Scientist: The starting design is a nanobody against an HTH hxlR-type domain-containing protein from unclassified Theionarchaea.

The target sequence is: MEDTQEKEPLKILFSKGTKEMLAFTVEKGAVRHKDLLQFGNPHLVNGRLQYLYSHGLLQHHFVKDDARREWYEPTEKGRKVLTCMLYLEEVVVRDFAGPCHVLAGDR

The nanobody sequence is: EVQLVESGGGLVQTGGSLRLSCTASGSISKLVDMGWYRQVPGTQYELVAGITDRGSIYYEDSVKGRFTISRDNAKNTLYLQMNSLKPEDTGMYYCAGVNPRLVRLSWGQGTQVTVSS

Predicted complex (target, then binder):
């Protein structure tokens, strides 16, 4: 492996395709691997999926008796992370007061 | 590009009330997390209130108990009920929402709220 993912937990999150794949899954509610190939080659997509699934941002589903029926759904954590990423972009281009707080936050 | 249009701002006396509305082009149900922000011109933006597509709600401390955010998908509108208004609530109020199709926050152009003493 080229990197130690534990040392740079945000590297893959902000890498090409990750944000778009997460956003697409949130938009659609459920997606299959082939639907994600619009965001990169299979090697890239597989790596992004491994990251997203292993951090609980997507939930992996499959039908036991039909191994070819697999799909991914966003989790509550995944929806929150997408909101945080897009809010951070706004913080870069605008000045905000107060703490960096997501729209989905509670007190 | 999704268009958000705010309305309901205006001039009001201290202690008064206003109800802000934000209507999205297309279905507001396509936006995930939405919120209201305010800015005094030349100053920073401040998140005032937020609501998720799952119904979780956030309020900034200075407005808690006075403001109520709500979302009505049937009317394609996000609301901010503003009661017991104070001069420090004066500012331009913006509606914003997370648009997963466009992979960005969508913003309205704002509606002015002015609270006189």
């Amino acid at each position: 492996m080229e990197d130690t993912q534990e040392k740079e937990p945000l590297k893959i999150l902000f890498s090409k395709g990750t944000k778009e794949m997460l956003a697409f899954t949130v938009e659609k509610g459920a997606v299959r691997h082939k639907d994600l190939l619009q965001f990169g080659n299979p090697h890239l997509v597989n790596g992004r999926l491994q990251y997203l699934y292993s951090h609980g941002l997507l939930q992996h589903h499959f039908v036991k008796d039909d191994a070819r029926r697999e799909w991914y759904e966003p989790t509550e954590k995944g929806r929150k992370v997408l909101t945080c990423m897009l809010y951070l972009e706004e913080v870069v281009v605008r000045d905000f007061a107060g703490p960096c707080h997501v729209l989905a936050g509670d007190r | 590009e999704v268009q958000l249009v705010e309305s309901g701002g205006g001039l009001v006396q201290t202690g008064g009330s206003l109800r802000l509305s934000c209507t999205a082009s297309g279905s507001i149900s396509k936006l995930v997390d939405m919120g209201w922000y305010r800015q005094v011109p030349g100053t920073q933006y401040e998140l005032v209130a937020g609501i998720t597509d799952r119904g979780s709600i956030y309020y900034e401390d200075s407005v808690k108990g006075r403001f109520t955010i709500s979302r009505d998908n049937a009317k394609n509108t996000l609301y901010l009920q503003m009661n017991s208004l104070k001069p420090e609530d004066t500012g331009m109020y913006y509606c914003a929402g997370v648009n997963p199709r466009l992979v960005r926050l969508s913003w309205g152009q704002g509606t002015q709220v002015t609270v006189s003493s």

Numbering runs sequentially along each chain, without an antibody scheme. How does the binder sit?

Colleague: Every structure and binding effect here is computed, not measured. The binder's CDR3 lies against target helices, while its framework residues Y37, Q44, Y45 and W107 gather around target F96. Binder Y45 also pairs its backbone with the target strand at D95 and A97.

Scientist: What does I57L/R101N do to the binder?

Colleague: It is predicted to bind far worse. Originally, I57 grazes target G105 and R101 rests against target E27. The variant cannot be placed reliably, so its contacts offer no explanation.

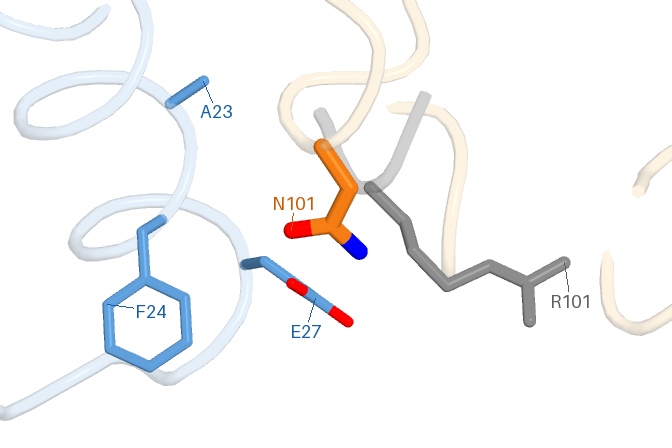
R101N is overlaid on the earlier pose near target A23, F24 and E27, with the old side chain gray, the new orange and the target blue. These views use one predicted model apiece and draw its polar contacts as dashes; some don't hold up in repeat predictions, and the text doesn't count them.

Scientist: And V98K/R101T?

Colleague: Predicted binding is far worse, with no dependable pose. Binder V98 lies against target T83, where a long, charged lysine may fit poorly, but its effect cannot be separated from that of R101T.

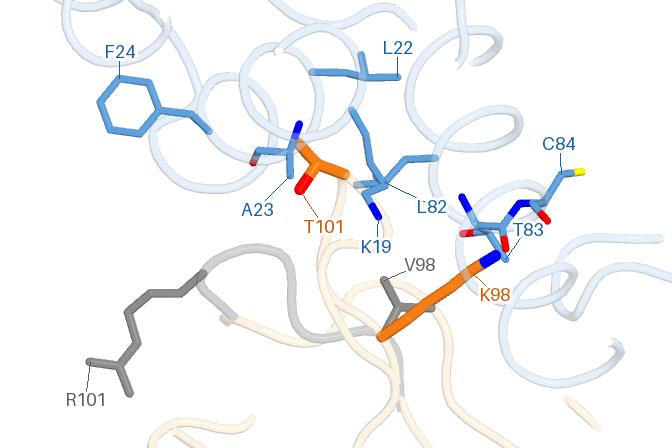
V98K/R101T is overlaid on the earlier pose near target A23, L82 and T83.

Scientist: What about D33L/Y59L?

Colleague: This too is predicted to bind far worse. Leucine cannot reproduce the hydrogen bond from D33, in CDR1, to target T83, while Y59 only brushes target R107. Losing that bond might matter, though the new arrangement is uncertain.

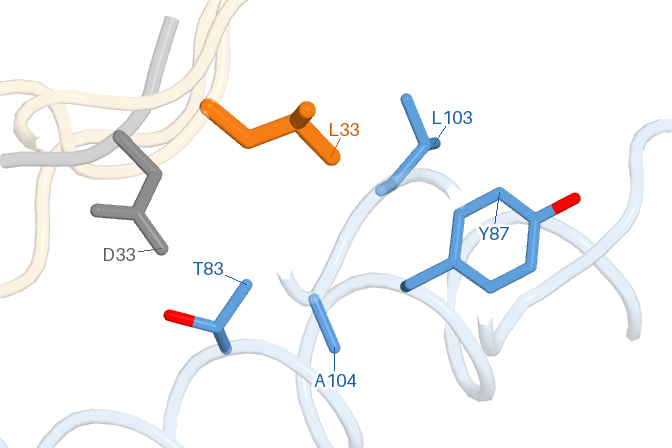
D33L is shown near target T83, Y87 and L103.

Scientist: How does Y58H/V98S fare?

Colleague: It is expected to bind worse. Both replacements shrink contacting side chains: Y58 lies against target H101 and R107, and V98 against target T83. Reduced packing is plausible, but the new contacts are unresolved.

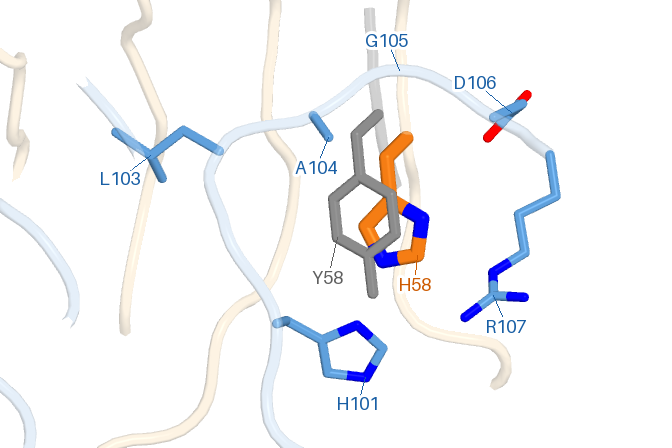
Y58H is shown near target H101 and R107.

Scientist: What happens with Y59S/R101G?

Colleague: Predicted binding is about the same, so the starting design stays. S59 has no lasting contact, G101 only skims target E27, and binder Y58 gains a hydrogen bond to target H101. The long arginine in CDR3 therefore seems dispensable.

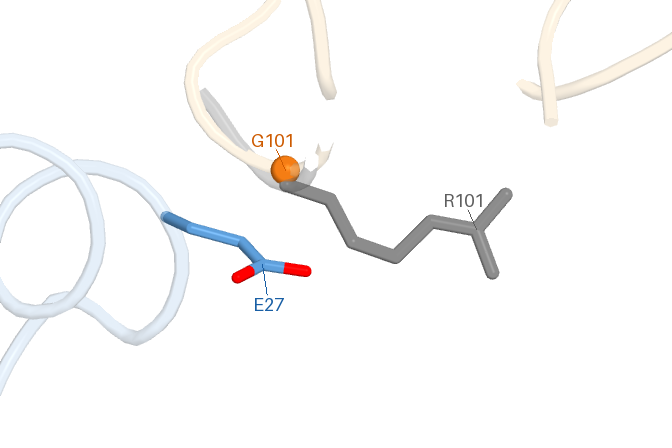
R101G is shown beside target E27.

Scientist: And two tyrosines, D33Y/R101Y?

Colleague: That design is predicted to bind far worse. Bulky rings replace charged groups beside target T83 and E27. They may crowd the interface, but without a trustworthy pose that remains a guess.

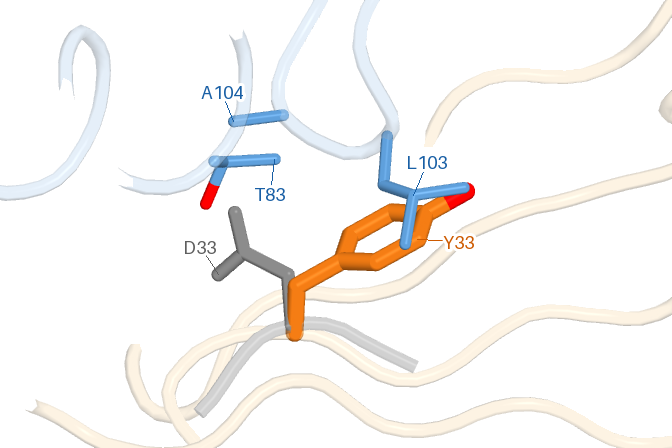
D33Y is overlaid on the earlier pose near target T83, L103 and A104.

Scientist: What does Y58N/L105I do?

Colleague: It is predicted to bind better and becomes the best design so far. In CDR3, I105 keeps leucine's contacts with target L86 and E90 and adds Y87, suggesting that its branching suits this helix. N58 gives up packing against target H101 and R107 and merely grazes A104 and G105. Meanwhile, binder L47 meets target H101, and binder K64 no longer sits near the like charge of target R107. Neither replacement can take sole credit.

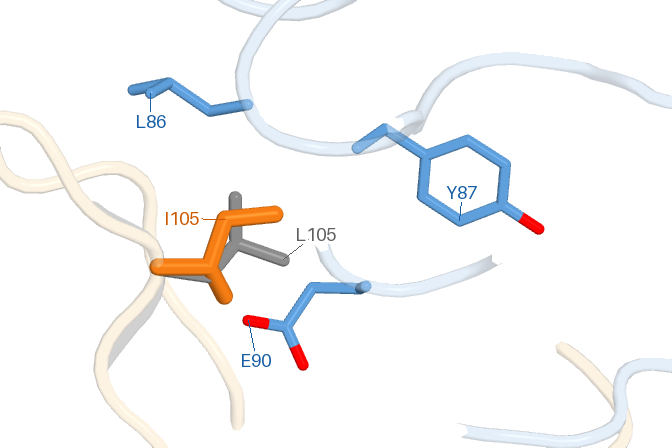
L105I is shown with target L86, Y87 and E90.

Scientist: Carrying both forward, what about T52Q/R101K?

Colleague: Binding is predicted to be essentially unchanged, and neither is kept. Q52 touches target A104 as threonine does. In the best design so far, R101 forms a salt bridge with target E27 but sits near the target's positive K28. Lysine keeps only the E27 packing, so the lost attraction and repulsion may cancel.

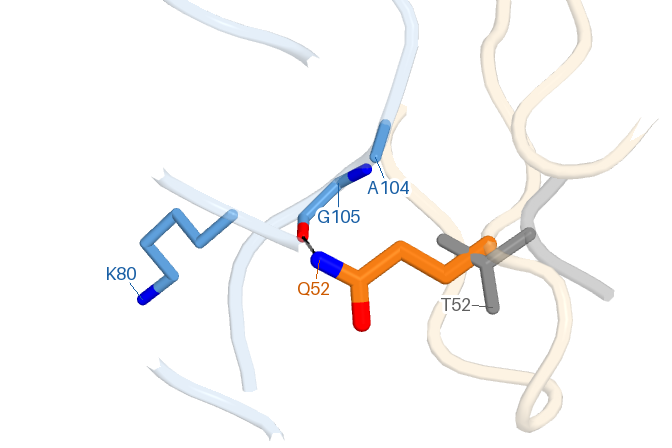
T52Q is shown near target K80, A104 and G105.

Scientist: How about V32L/I57Y?

Colleague: This pair is predicted to bind far better, and both join the best design so far. In CDR1, V32 hardly reaches target V26 and R79, whereas the longer leucine settles against V26, plausibly improving hydrophobic contact. Y57 loses isoleucine's faint contact with target G105, though it could contribute indirectly.

Elsewhere, binder Y37 trades packing against target Y87 and L103 for a hydrogen bond to the target's C100 backbone. Binder V98 picks up target Y87, and binder D33 loses its bond to target T83.

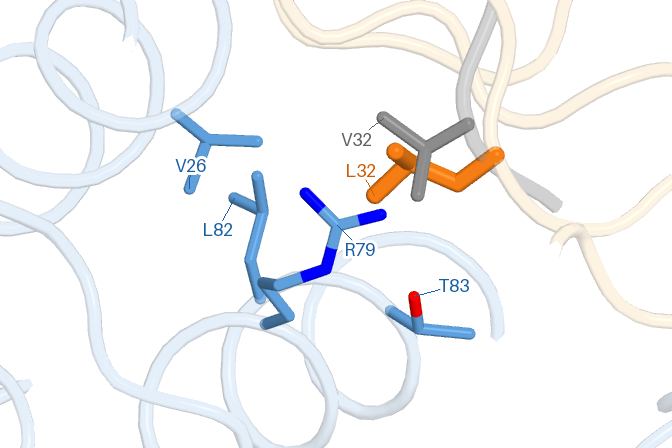
V32L is shown with target V26, R79, L82 and T83.

Scientist: From there, what does D33H/R54K do?

Colleague: The prediction is far worse binding. In CDR2, R54 forms a salt bridge with target E76, which lysine scarcely reaches despite having the same charge. H33, like the aspartate, only brushes target T83. Binder Y37 also loses its bond to target C100, so either loss could contribute.

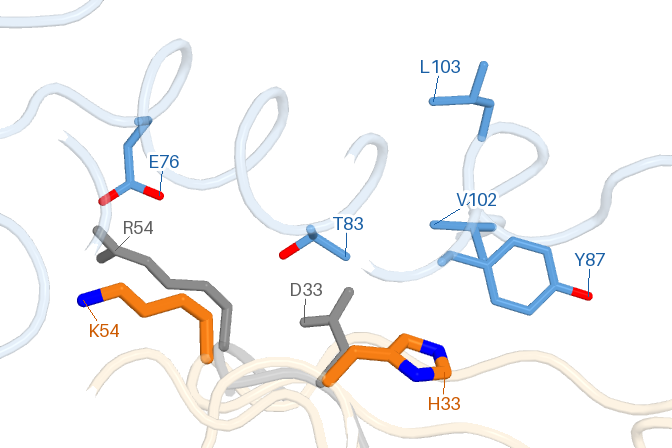
D33H/R54K is shown near target E76, T83 and V102.

Scientist: And M34F/V103Y?

Colleague: It is predicted to bind far worse. In CDR3, V103 nestles against target K19 and A23, while tyrosine contacts E20 and A23, perhaps because the ring cannot fit valine's spot. Binder position 34 merely shifts a glancing contact from target V102 to L103. The binder's Y37 bond disappears again.

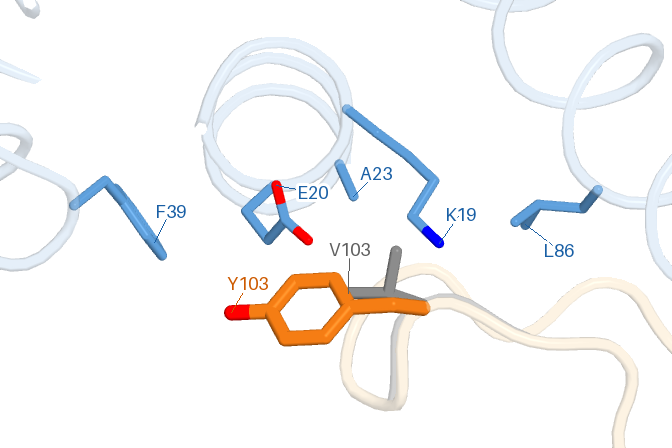
V103Y is shown with target K19, E20 and A23.

Scientist: What comes of D53E/V103Q?

Colleague: Far worse binding is expected. Binder D53 forms a salt bridge with target R79, but the longer glutamate holds no stable contact, suggesting that reach matters as well as charge. Q103 keeps valine's partners and adds target E20. However, binder V98 and I105 both lose target Y87, and binder Y37 loses its bond.

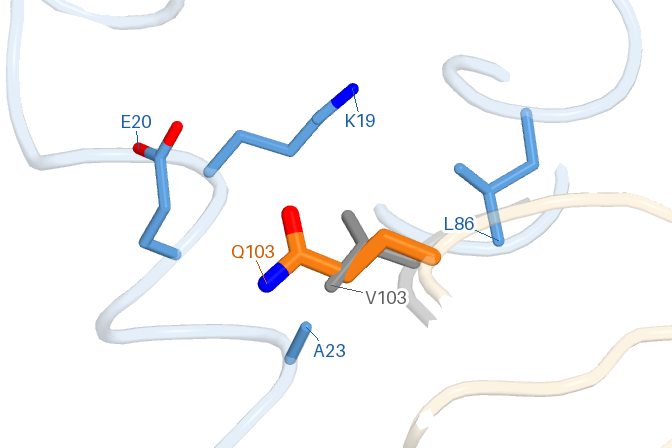
V103Q is shown with target K19, E20 and A23.

Scientist: What about D33E/V103G?

Colleague: It is predicted to bind far worse. E33 goes beyond aspartate's light contacts, packing against target T83 and L103 and hydrogen bonding to Y87. G103 makes a backbone hydrogen bond to target K19 but forfeits valine's packing. That loss, added loop flexibility and the missing bond from binder Y37 may outweigh the gains.

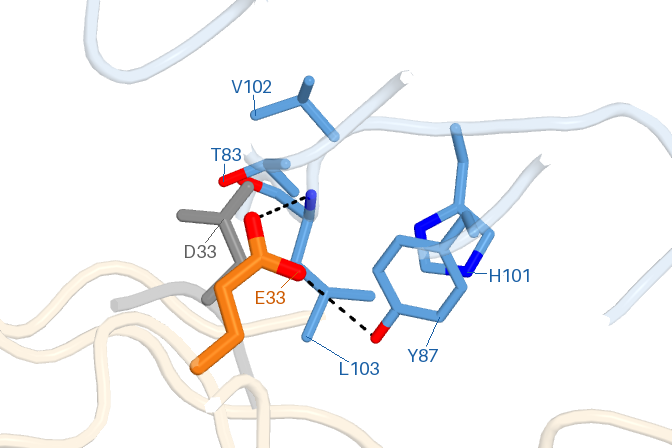
D33E is shown with target T83, Y87 and L103.

Scientist: And D33N/V103R?

Colleague: Modelled binding is worse. N33 lies against target T83 and L103, while R103 keeps target A23 and exchanges K19 for E20, as its positive charge might favor. Binder Q44 gains a hydrogen bond to target D95, but binder Y37 loses its own to C100. These contacts do not clearly explain why the setback is smaller.

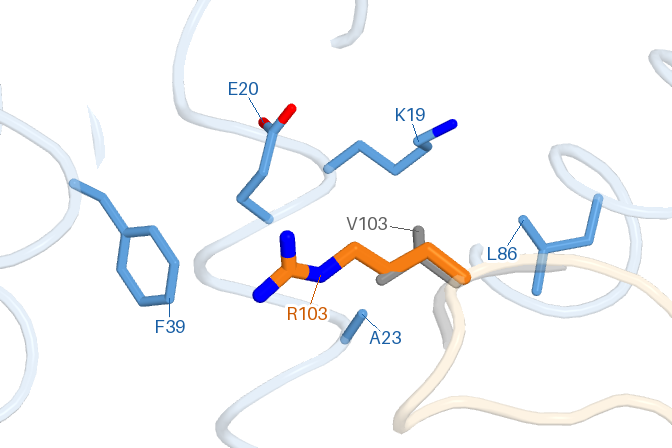
V103R is shown with target K19, E20 and A23.

Scientist: How does the L32T/T52S trial go?

Colleague: The variant is predicted to bind far worse. The shorter, polar T32 only skims target V26, and S52 brushes target A104 where threonine has no persistent contact. The binder also loses its Y37 bond, its D53 salt bridge and V98's contact with target Y87. Leucine may help seat the wider interface.

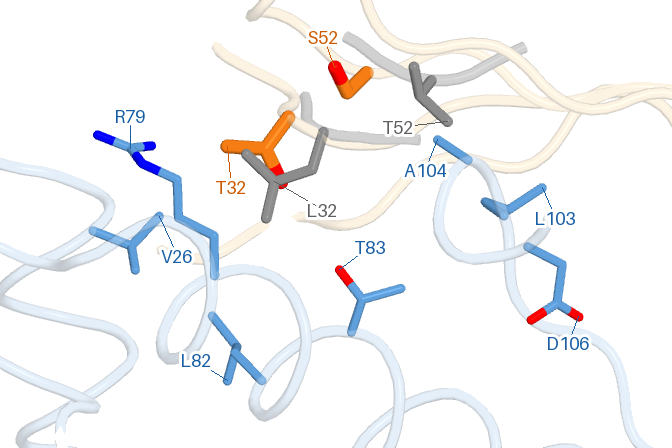
L32T/T52S is shown near target V26, R79 and A104.

Scientist: And L32N/M34I?

Colleague: Predicted binding is again far worse. Polar N32 hardly reaches target V26, and I34 loses methionine's slight contact with target V102. Binder D33 regains its bond to target T83, but binder Y37 loses its bond, and binder L47 and V98 lose target H101 and Y87, respectively. This fits a need for leucine's hydrophobic reach, although no trial isolates it.

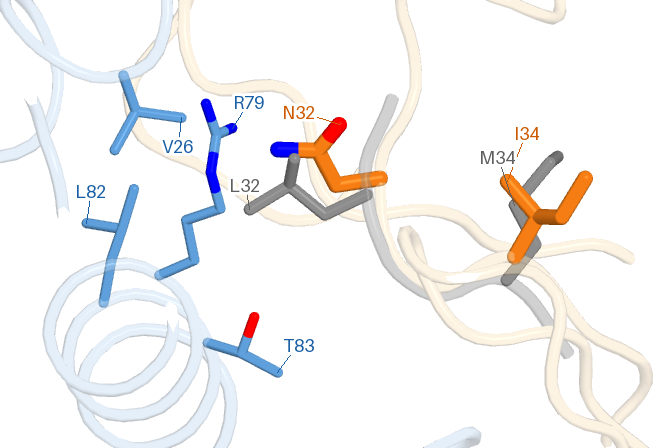
L32N/M34I is shown near target V26, R79 and T83.

Scientist: Which design is best overall?

Colleague: The one carrying V32L/I57Y/Y58N/L105I, which has a confidently modelled interface and is predicted to bind far better than the start.

Its sequence is: EVQLVESGGGLVQTGGSLRLSCTASGSISKLLDMGWYRQVPGTQYELVAGITDRGSYNYEDSVKGRFTISRDNAKNTLYLQMNSLKPEDTGMYYCAGVNPRLVRISWGQGTQVTVSS

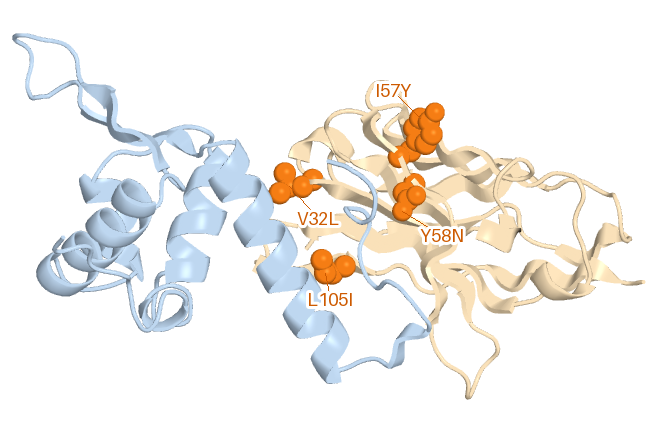
The final complex shows the target in pale blue and the binder in pale orange, with V32L/I57Y/Y58N/L105I as orange spheres.

Scientist: What does this target want from a binder?

Colleague: The predictions favor aliphatic binder side chains against the target's helices: L32 on V26, V98 on T83 and Y87, V103 on K19 and A23, and I105 on L86, Y87 and E90. Framework aromatics surround target F96 and supply hydrogen bonds, from binder Y37 to the C100 backbone, Y45 to R94, and W107 to E90. Binder D53 and R54 provide charges of suitable reach for target R79 and E76.

Binder position 101 appears to tolerate glycine or lysine. Since replacements come in pairs, individual blame is uncertain, but the predictions favor avoiding small polar residues at binder position 32, replacements of D33 or V103, even conservative swaps at D53 and R54, and changes that cost Y37 its bond to the target backbone.